Mutating a minibinder against a Vibrio tail assembly protein

Target, a Vibrio tail assembly protein G domain-containing protein (possibly a single domain of it): MYLHTLPISVGSKTFVLSEFTALDRLRDLEYTVEQPEEEVLGDNASDKEKMAYGLRREQIILDQVTHSIALSLVHQHRSDDNNVHEYAHVLELQNTVKAQWPNRKVNEAYELLKKLNDPKFEPEEESEPKEPQDPPTPEKS

Starting minibinder, 73 residues: SSDLKKELESLASEYKSIVERMKKAIKEGDEDGFFALWFDLRGVLMQLYKLYIKIVQSDDKEELFKLFFKDVQ

Predicted structure:
């Protein structure tokens, strides 16, 4: 009700991404700050060390991106217990996204998050006639 | 290759532009603008590190590796 939302389909399932709350913003920024400090890669690094550095940086970014996605997804989640472990549910969702979502869907979700959290976001109503959307090209990155 | 170099220069330019806009947002007290740019910055960093992996595997890695760290850091 208070948050703008956009849907995303992953396989046969539809999820709802939400605009960040003030708390989500703080949690996401804190998560980023608590990540390991960036390593300095020496000029004499081996090819193996160069590759390992890149893979660690990619993992750190993947963790940050999926954390943001999970913060957004949790607002549609309903706790049966109404318990105080909501952030634990965020971390559980983060792990699920990392393990189960294809990279193209992680990227798509992140682009939707950028749109949702843009100060100029205009929620779209059904003001335009719905046309059948052509099937997406099977080209994947 | 030249395709990797062009992509790196484009992403590095975008990275620098976002950083400058974040500095402006801070100076103007534009908290929502800053946070939107923070999302943009992280998105560009994601693309930059995917490109880094391609660079390390390329025939041009010596040149492009140095350029990456000069422009991104």
């Amino acid at each position: 009700m208070y948050l703008h939302t956009l849907p995303i389909s992953v396989g046969s399932k539809t999820f709802v991404l939400s605009e960040f709350t003030a708390l989500d913003r703080l949690r996401d920024l804190e998560y980023t700050v608590e990540q390991p400090e960036e390593e300095v890669l020496g000029d004499n690094a081996s090819d193996k060390e160069k590759m390992a550095y890149g893979l660690r940086r990619e993992q750190i970014i993947l963790d940050q991106v999926t954390h943001s996605i999970a913060l957004s997804l949790v607002h549609q989640h309903r706790s049966d217990d109404n318990n105080v472990h909501e952030y634990a549910h965020v971390l559980e969702l983060q792990n699920t996204v990392k393990a189960q979502w294809p990279n193209r869907k992680v990227n798509e979700a992140y682009e939707l998050l950028k749109k949702l959290n843009d100060p100029k976001f205009e929620p779209e109503e059904e003001s335009e006639p719905k046309e059948p959307q052509d099937p997406p090209t099977p080209e994947k990155s | 290759s030249s395709d990797l170099k062009k992509e790196l220069e484009s992403l590095a330019s975008e990275y620098k532009s976002i950083v400058e806009r974040m500095k402006k947002a801070i100076k103007e007290g534009d908290e929502d603008g800053f946070f939107a740019l923070w999302f943009d910055l992280r998105g560009v960093l994601m693309q930059l590190y995917k490109l880094y992996i391609k660079i390390v595997q390329s025939d041009d890695k010596e040149e492009l590796f140095k350029l990456f760290f000069k422009d991104v850091q």

The site was mostly helical. The binder's second helix ran from the target's Phe20, Arg25, Asp28 and Tyr110, past Ile61, to Tyr53 and Gly54, while its third helix lay by the target's Leu41, Asp47 and Lys50. All structures and binding effects here were computed, and none was tested by experiment. Each step mutated the parent, the best design up to then. Mutated positions are the binder's, and their contact partners are the target's.

Step 1 was p.Ala36Asn/p.Met46Leu/p.Tyr52His. Ala36 had grazed target Pro119, Met46 had rested on Ile61, and Tyr52 had covered Lys50, Tyr53 and Gly54, hydrogen bonding to the Lys50 backbone. The result was a far looser predicted binder than the parent. Asn36 met Pro119 and Leu46 kept Ile61, but His52 lost Lys50. The smaller ring may have been responsible, though it was not tested alone.

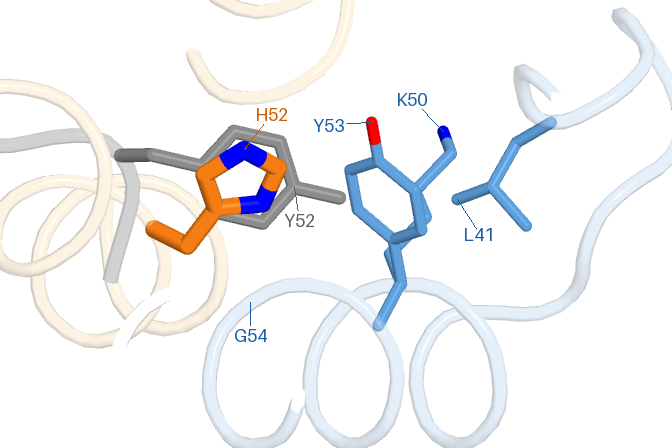
p.Tyr52His by target Lys50, Tyr53 and Gly54, with the old side chain gray, the new one orange and target residues blue. Only one of the repeated predictions is pictured each time, with dashes for its possible hydrogen bonds; a bond that most other predictions lack is treated as absent in the text.

Step 2, p.Tyr52Asp/p.Glu62Lys, replaced the same tyrosine and a glutamate that just reached target Lys50. The models suggested this binder would bind far worse. Asp52 hydrogen bonded to the Gly54 backbone but left Lys50 and Tyr53, and Lys62 found no steady partner. A short acid probably could not replace the ring's broad surface.

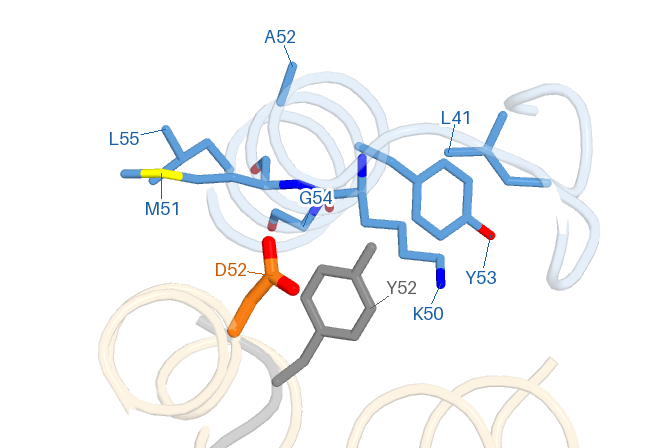
p.Tyr52Asp by target Lys50, Tyr53 and Gly54.

Step 3, p.Lys50Gln, neutralized a binder lysine at the fringe of target Glu58, Asn103 and Asn107. For predicted binding, it was detrimental. Glutamine stayed equally peripheral, so the contacts did not explain the result, although attraction to Glu58 may have been lost.

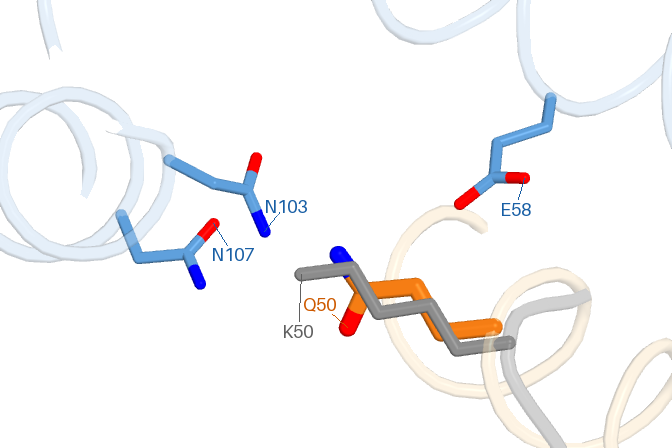
p.Lys50Gln near target Glu58, Asn103 and Asn107.

Step 4 was p.Glu31Arg/p.Arg42Lys/p.Gln73Phe. Glu31 had grazed target Arg25, and Gln73 had hydrogen bonded to Tyr53. Arg42 had formed a salt bridge to Asp28 and hydrogen bonds to Ser68 and Tyr110. The variant was computed to be about as tight as the parent, which was retained. Arg31 remained marginal and Phe73 had no steady partner. Lys42 kept the Asp28 and Ser68 bonds, suggesting that either cation could serve.

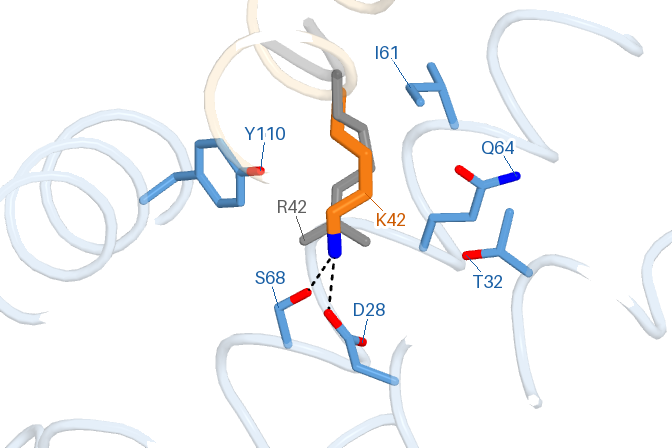
p.Arg42Lys among target Asp28, Ser68 and Tyr110.

Step 5 was p.Gly33Met/p.Phe39Tyr/p.Tyr52Ile. Gly33 had sat near target Pro119 and Tyr52 over Lys50, Tyr53 and Gly54, while Phe39 had nestled among Phe20, Tyr110, Leu113, Lys114 and Asn117. This binder was expected to bind far worse. Met33 reached Pro119, Ile52 lost Lys50, and Tyr39 bonded to Asp28 while leaving Leu113 and Asn117. Either loss of packing could have mattered.

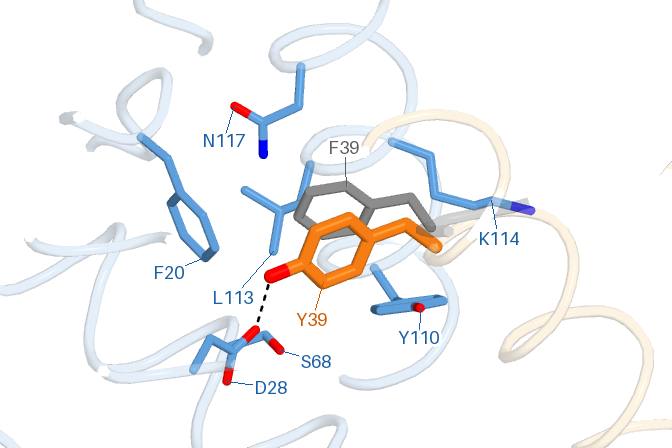
p.Phe39Tyr among target Phe20, Asp28, Tyr110 and Leu113.

Step 6, p.Phe39Tyr/p.Gln57Met, altered that pocket phenylalanine and a glutamine lying against target Met51. The pair was detrimental to modelled binding. Met57 kept Met51, while Tyr39 again traded Leu113 and Asn117 for Asp28. Its hydroxyl may have drawn the ring away from a better nonpolar fit.

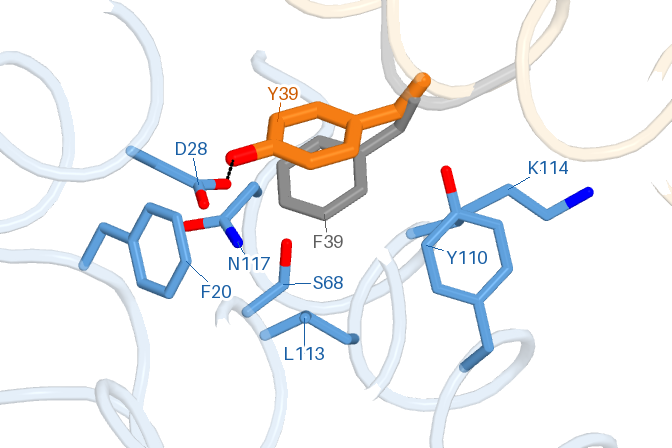
p.Phe39Tyr with target Asp28, Leu113 and Asn117.

Step 7, p.Phe65Ile, replaced a ring lying against target Leu41 and Lys50. It gave a tighter predicted binder and became the parent. Ile65 touched only Lys50, so added contact was not the explanation. A compact nonpolar side chain may have fitted more easily beside the lysine's hydrocarbon stem.

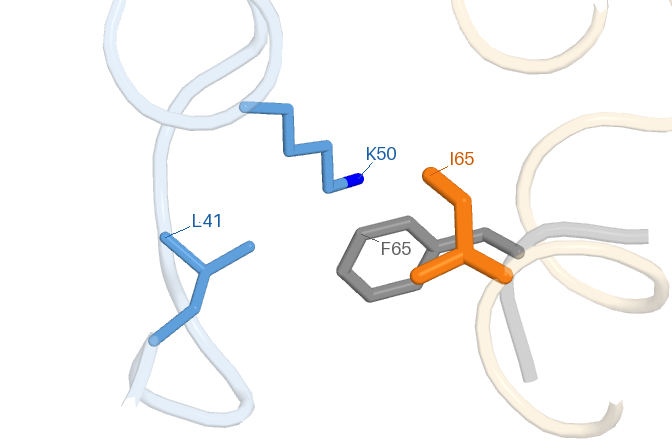
p.Phe65Ile beside target Leu41 and Lys50.

Step 8 was p.Asp40Pro/p.Arg42Glu. In this parent Asp40 only brushed target Lys114, while Arg42 paired with Asp28. The models suggested worse binding. Pro40 leaned on Lys114, and Glu42 hydrogen bonded to Gln64, Ser68 and Tyr110 but put negative charge next to Asp28. Repulsion was a likely cost, as was a proline within a helix.

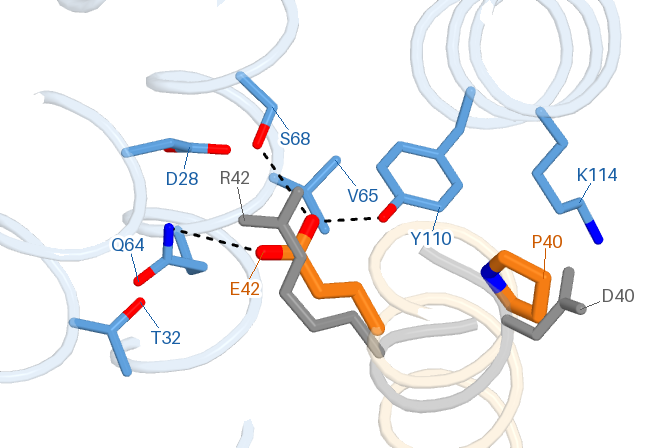
p.Asp40Pro/p.Arg42Glu near target Asp28, Tyr110 and Lys114.

Step 9 was p.Phe39Met/p.Ile53Asn/p.Phe69Gln. Phe39 had filled the pocket by target Tyr110, Ile53 had touched Met51, Gly54, Leu55 and Glu58, and Phe69 had met Leu41 and Tyr53. The set was beneficial for predicted binding and was carried forward. Met39 kept the pocket contacts except Phe20, Asn53 hydrogen bonded to Glu58 and the Gly54 backbone, and Gln69 hardly reached Leu41. A flexible pocket filler and new polar bonds were plausible gains, but no mutation was isolated.

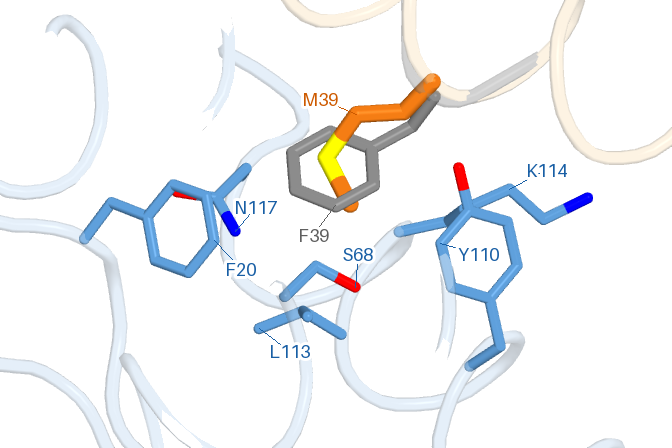
p.Phe39Met among target Phe20, Tyr110, Leu113 and Lys114.

Step 10 was p.Phe35Met/p.Asp40Gln/p.Arg42Glu. Phe35 had packed into target Phe20, Arg25, Asp28, Leu29 and Asn117, while Asp40 and Arg42 had paired with Lys114 and Asp28. The result was a far looser predicted binder. It could not be placed reliably on the target, so its contacts were unknown. Removing the ring and both charge pairings together was probably too disruptive.

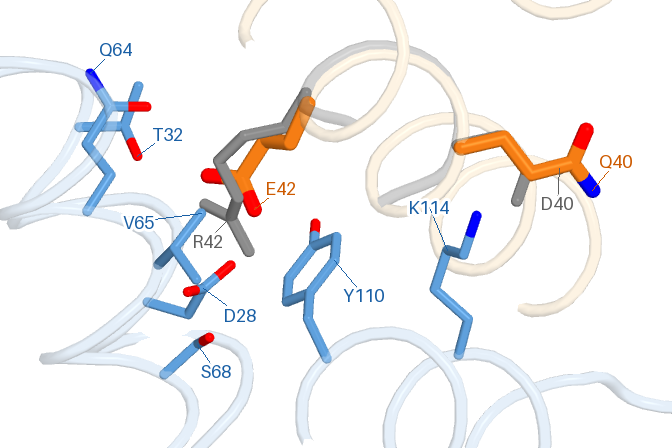
p.Asp40Gln/p.Arg42Glu near target Asp28 and Lys114, with the variant overlaid on the parent's pose.

Step 11 was p.Tyr52Asn/p.Glu62Tyr. Tyr52 had rested on target Tyr53 and Gly54, and Glu62 had formed a salt bridge to Lys50, close to the like-charged Asp47. This binder was expected to bind far worse. Tyr62 packed against Lys50 without the charge pairing, and Asn52 made only glancing contact. As with the earlier replacements at 52, losing the tyrosine's surface was a likely cause.

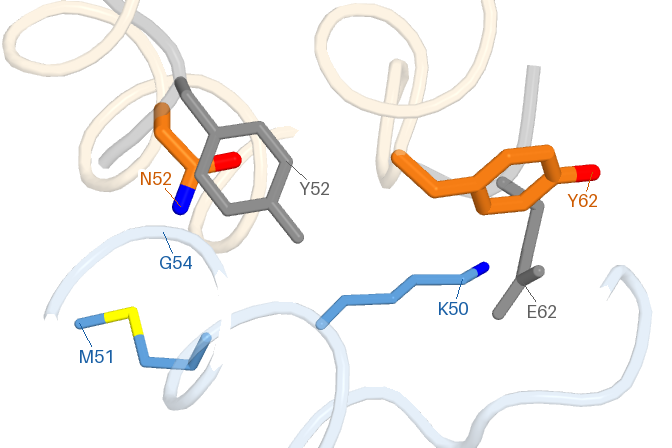
p.Tyr52Asn/p.Glu62Tyr by target Lys50, Met51 and Gly54, with the parent overlaid on the new pose.

Step 12, p.Gln73His, changed the terminal residue, which had hydrogen bonded to target Tyr53. For computed binding it was about neutral, and the parent stayed. His73 bonded to Glu38 instead, apparently an even exchange.

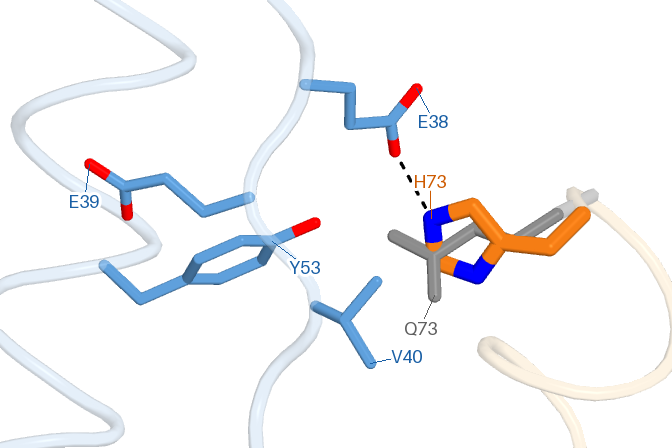
p.Gln73His near target Glu38 and Tyr53.

Step 13 was p.Trp38Tyr/p.Met46Tyr. Trp38 had lain on target Leu29 and Thr32 and bonded to Asp28, and Met46 had touched Ile61. The variant was predicted to be about as tight as the parent and was not kept. Tyr38 held the packing and bonded to Thr32, while Tyr46 added Leu62, Val65 and a hydrogen bond to Asn103. Both rings seemed tolerated, although a gain and a loss could have cancelled.

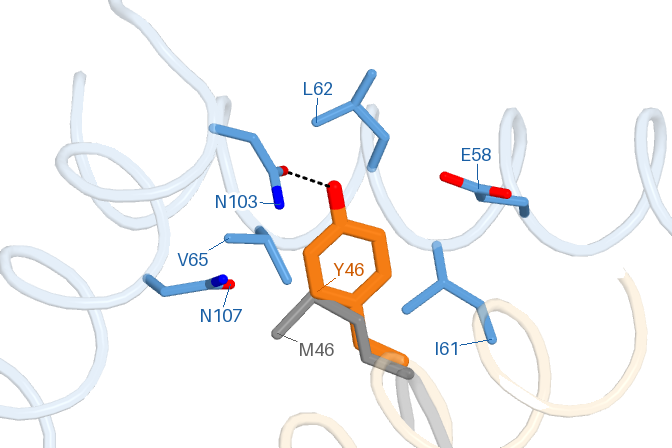
p.Met46Tyr by target Ile61, Leu62, Val65 and Asn103.

Step 14 was p.Ile65Glu/p.Gln69Trp. Ile65 had packed against target Lys50, and Gln69 had skimmed Leu41. The models suggested worse binding. Glu65 gained a salt bridge to Lys50 and Trp69 met Tyr53, so the contacts gave no clear reason. Stripping water from the acid or accommodating the large ring may have cost more than it returned.

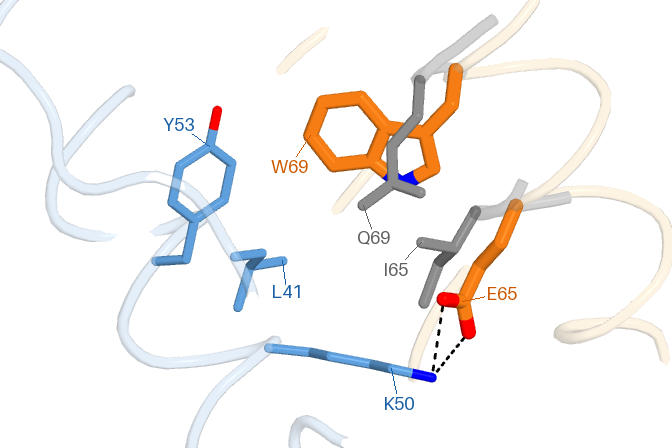
p.Ile65Glu/p.Gln69Trp by target Leu41, Lys50 and Tyr53.

Step 15, p.Asp32Trp/p.Gln69Trp, replaced the same glutamine and an aspartate that had paired with target Arg25 and touched Pro119. It was detrimental to predicted binding. Trp32 lay against Arg25 with no salt bridge, and Trp69 again met Tyr53, while the binder's Gln73 lost its bond to that residue. Either tryptophan could have been at fault.

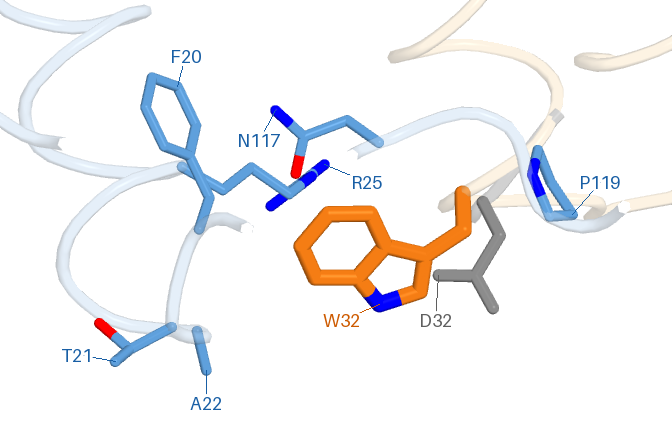
p.Asp32Trp near target Arg25 and Pro119.

Step 16 was p.Trp38Ser/p.Met39Tyr. Trp38 had engaged target Asp28, Leu29 and Thr32, and Met39 had contacted Tyr110, Leu113, Lys114 and Asn117. The result was a far looser modelled binder. Ser38 had no steady contact, and Tyr39 once more reached Asp28 and Phe20 while missing Leu113 and Asn117. Uncovering Leu29 probably compounded a poorer pocket fit.

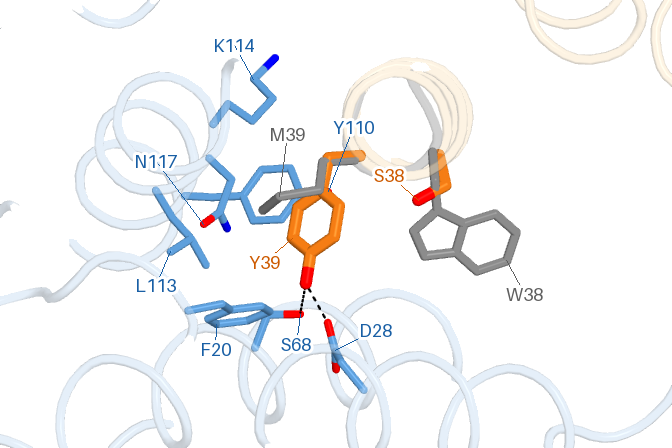
p.Trp38Ser/p.Met39Tyr with target Phe20, Asp28, Tyr110 and Leu113.

Step 17 was p.Arg42Lys/p.Met46Leu. Arg42 had paired with target Asp28 and bonded to Thr32 and Tyr110, and Met46 had rested on Ile61. This binder was expected to bind better and became the parent. Lys42 kept the salt bridge and bonded to Ser68, Leu46 spread across Ile61, Leu62 and Val65, and the binder's Lys50 paired with target Glu58. Wider nonpolar packing with the charge preserved may have helped. Both mutations had appeared earlier in other combinations without a gain, so neither could be credited alone.

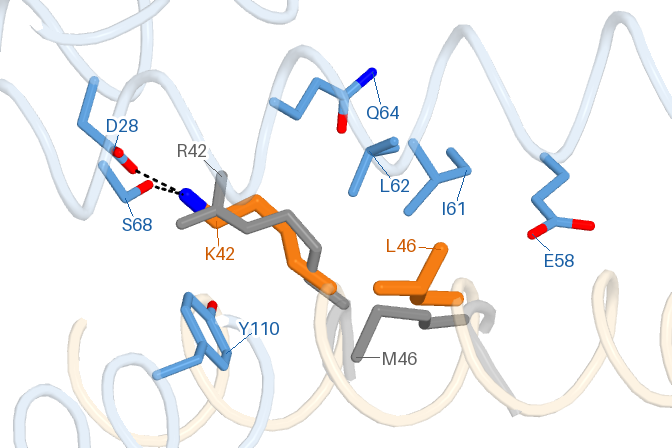
p.Arg42Lys/p.Met46Leu among target Asp28, Ile61, Leu62 and Ser68.

Step 18 was p.Asp32Phe/p.Gly43Met/p.Tyr49Glu. Asp32 had paired with target Arg25, Gly43 had grazed Tyr110, and Tyr49 had packed on Tyr53, Arg57 and Glu58 while bonding to Glu38. For predicted binding, the set was strongly detrimental. Phe32 lay on Arg25 and Pro119, Met43 met Tyr110, and Glu49 paired with Arg57 but lost Tyr53 and Glu38. The new contacts presumably did not repay the lost ring and Arg25 salt bridge.

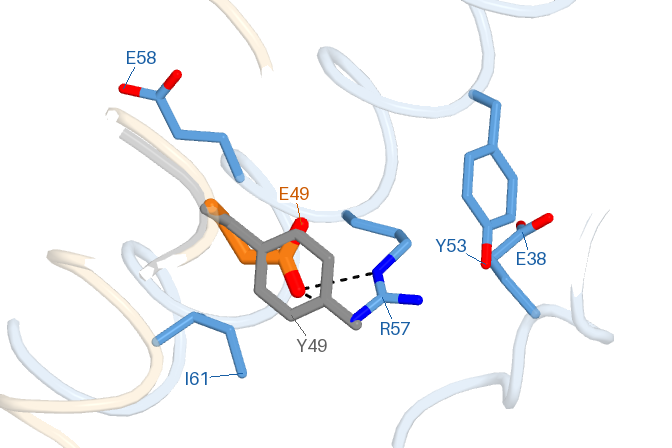
p.Tyr49Glu among target Glu38, Tyr53, Arg57 and Glu58.

The best design came from step 17 and carried p.Phe39Met/p.Arg42Lys/p.Met46Leu/p.Ile53Asn/p.Phe65Ile/p.Phe69Gln. It was predicted to bind far better than the start, with a confidently modelled interface.

Final sequence: SSDLKKELESLASEYKSIVERMKKAIKEGDEDGFFALWMDLKGVLLQLYKLYNKIVQSDDKEELIKLFQKDVQ

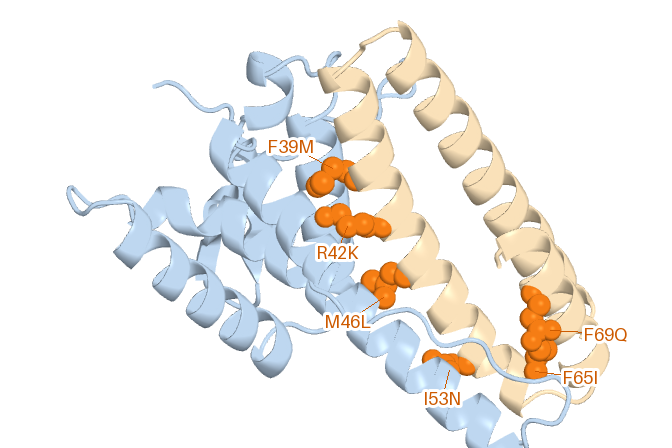
The final complex, with the target pale blue, the binder pale orange and side chains that differ from the start as orange spheres.

The predictions favored a nonpolar anchor on the binder's second helix: Phe35 and a large ring at 38 over target Leu29, methionine at 39 between Phe20, Tyr110 and Leu113, and leucine at 46 on Ile61, Leu62 and Val65. Around it they favored complementary charges, with binder Asp32 facing target Arg25, Asp40 facing Lys114, a cation at 42 facing Asp28, and Lys50 facing Glu58. Farther along, the preferred binder kept tyrosines at 49 and 52 against target Tyr53, asparagine at 53 bonding to the backbone around Gly54, and isoleucine at 65 against target Lys50. Position 73 was tolerant.

Predicted binding fell in every variant that replaced Tyr52, put tyrosine at 39, glutamate at 42, an aromatic ring at 32 or tryptophan at 69. Those mutations always came with others, so they are patterns to avoid rather than separately established effects.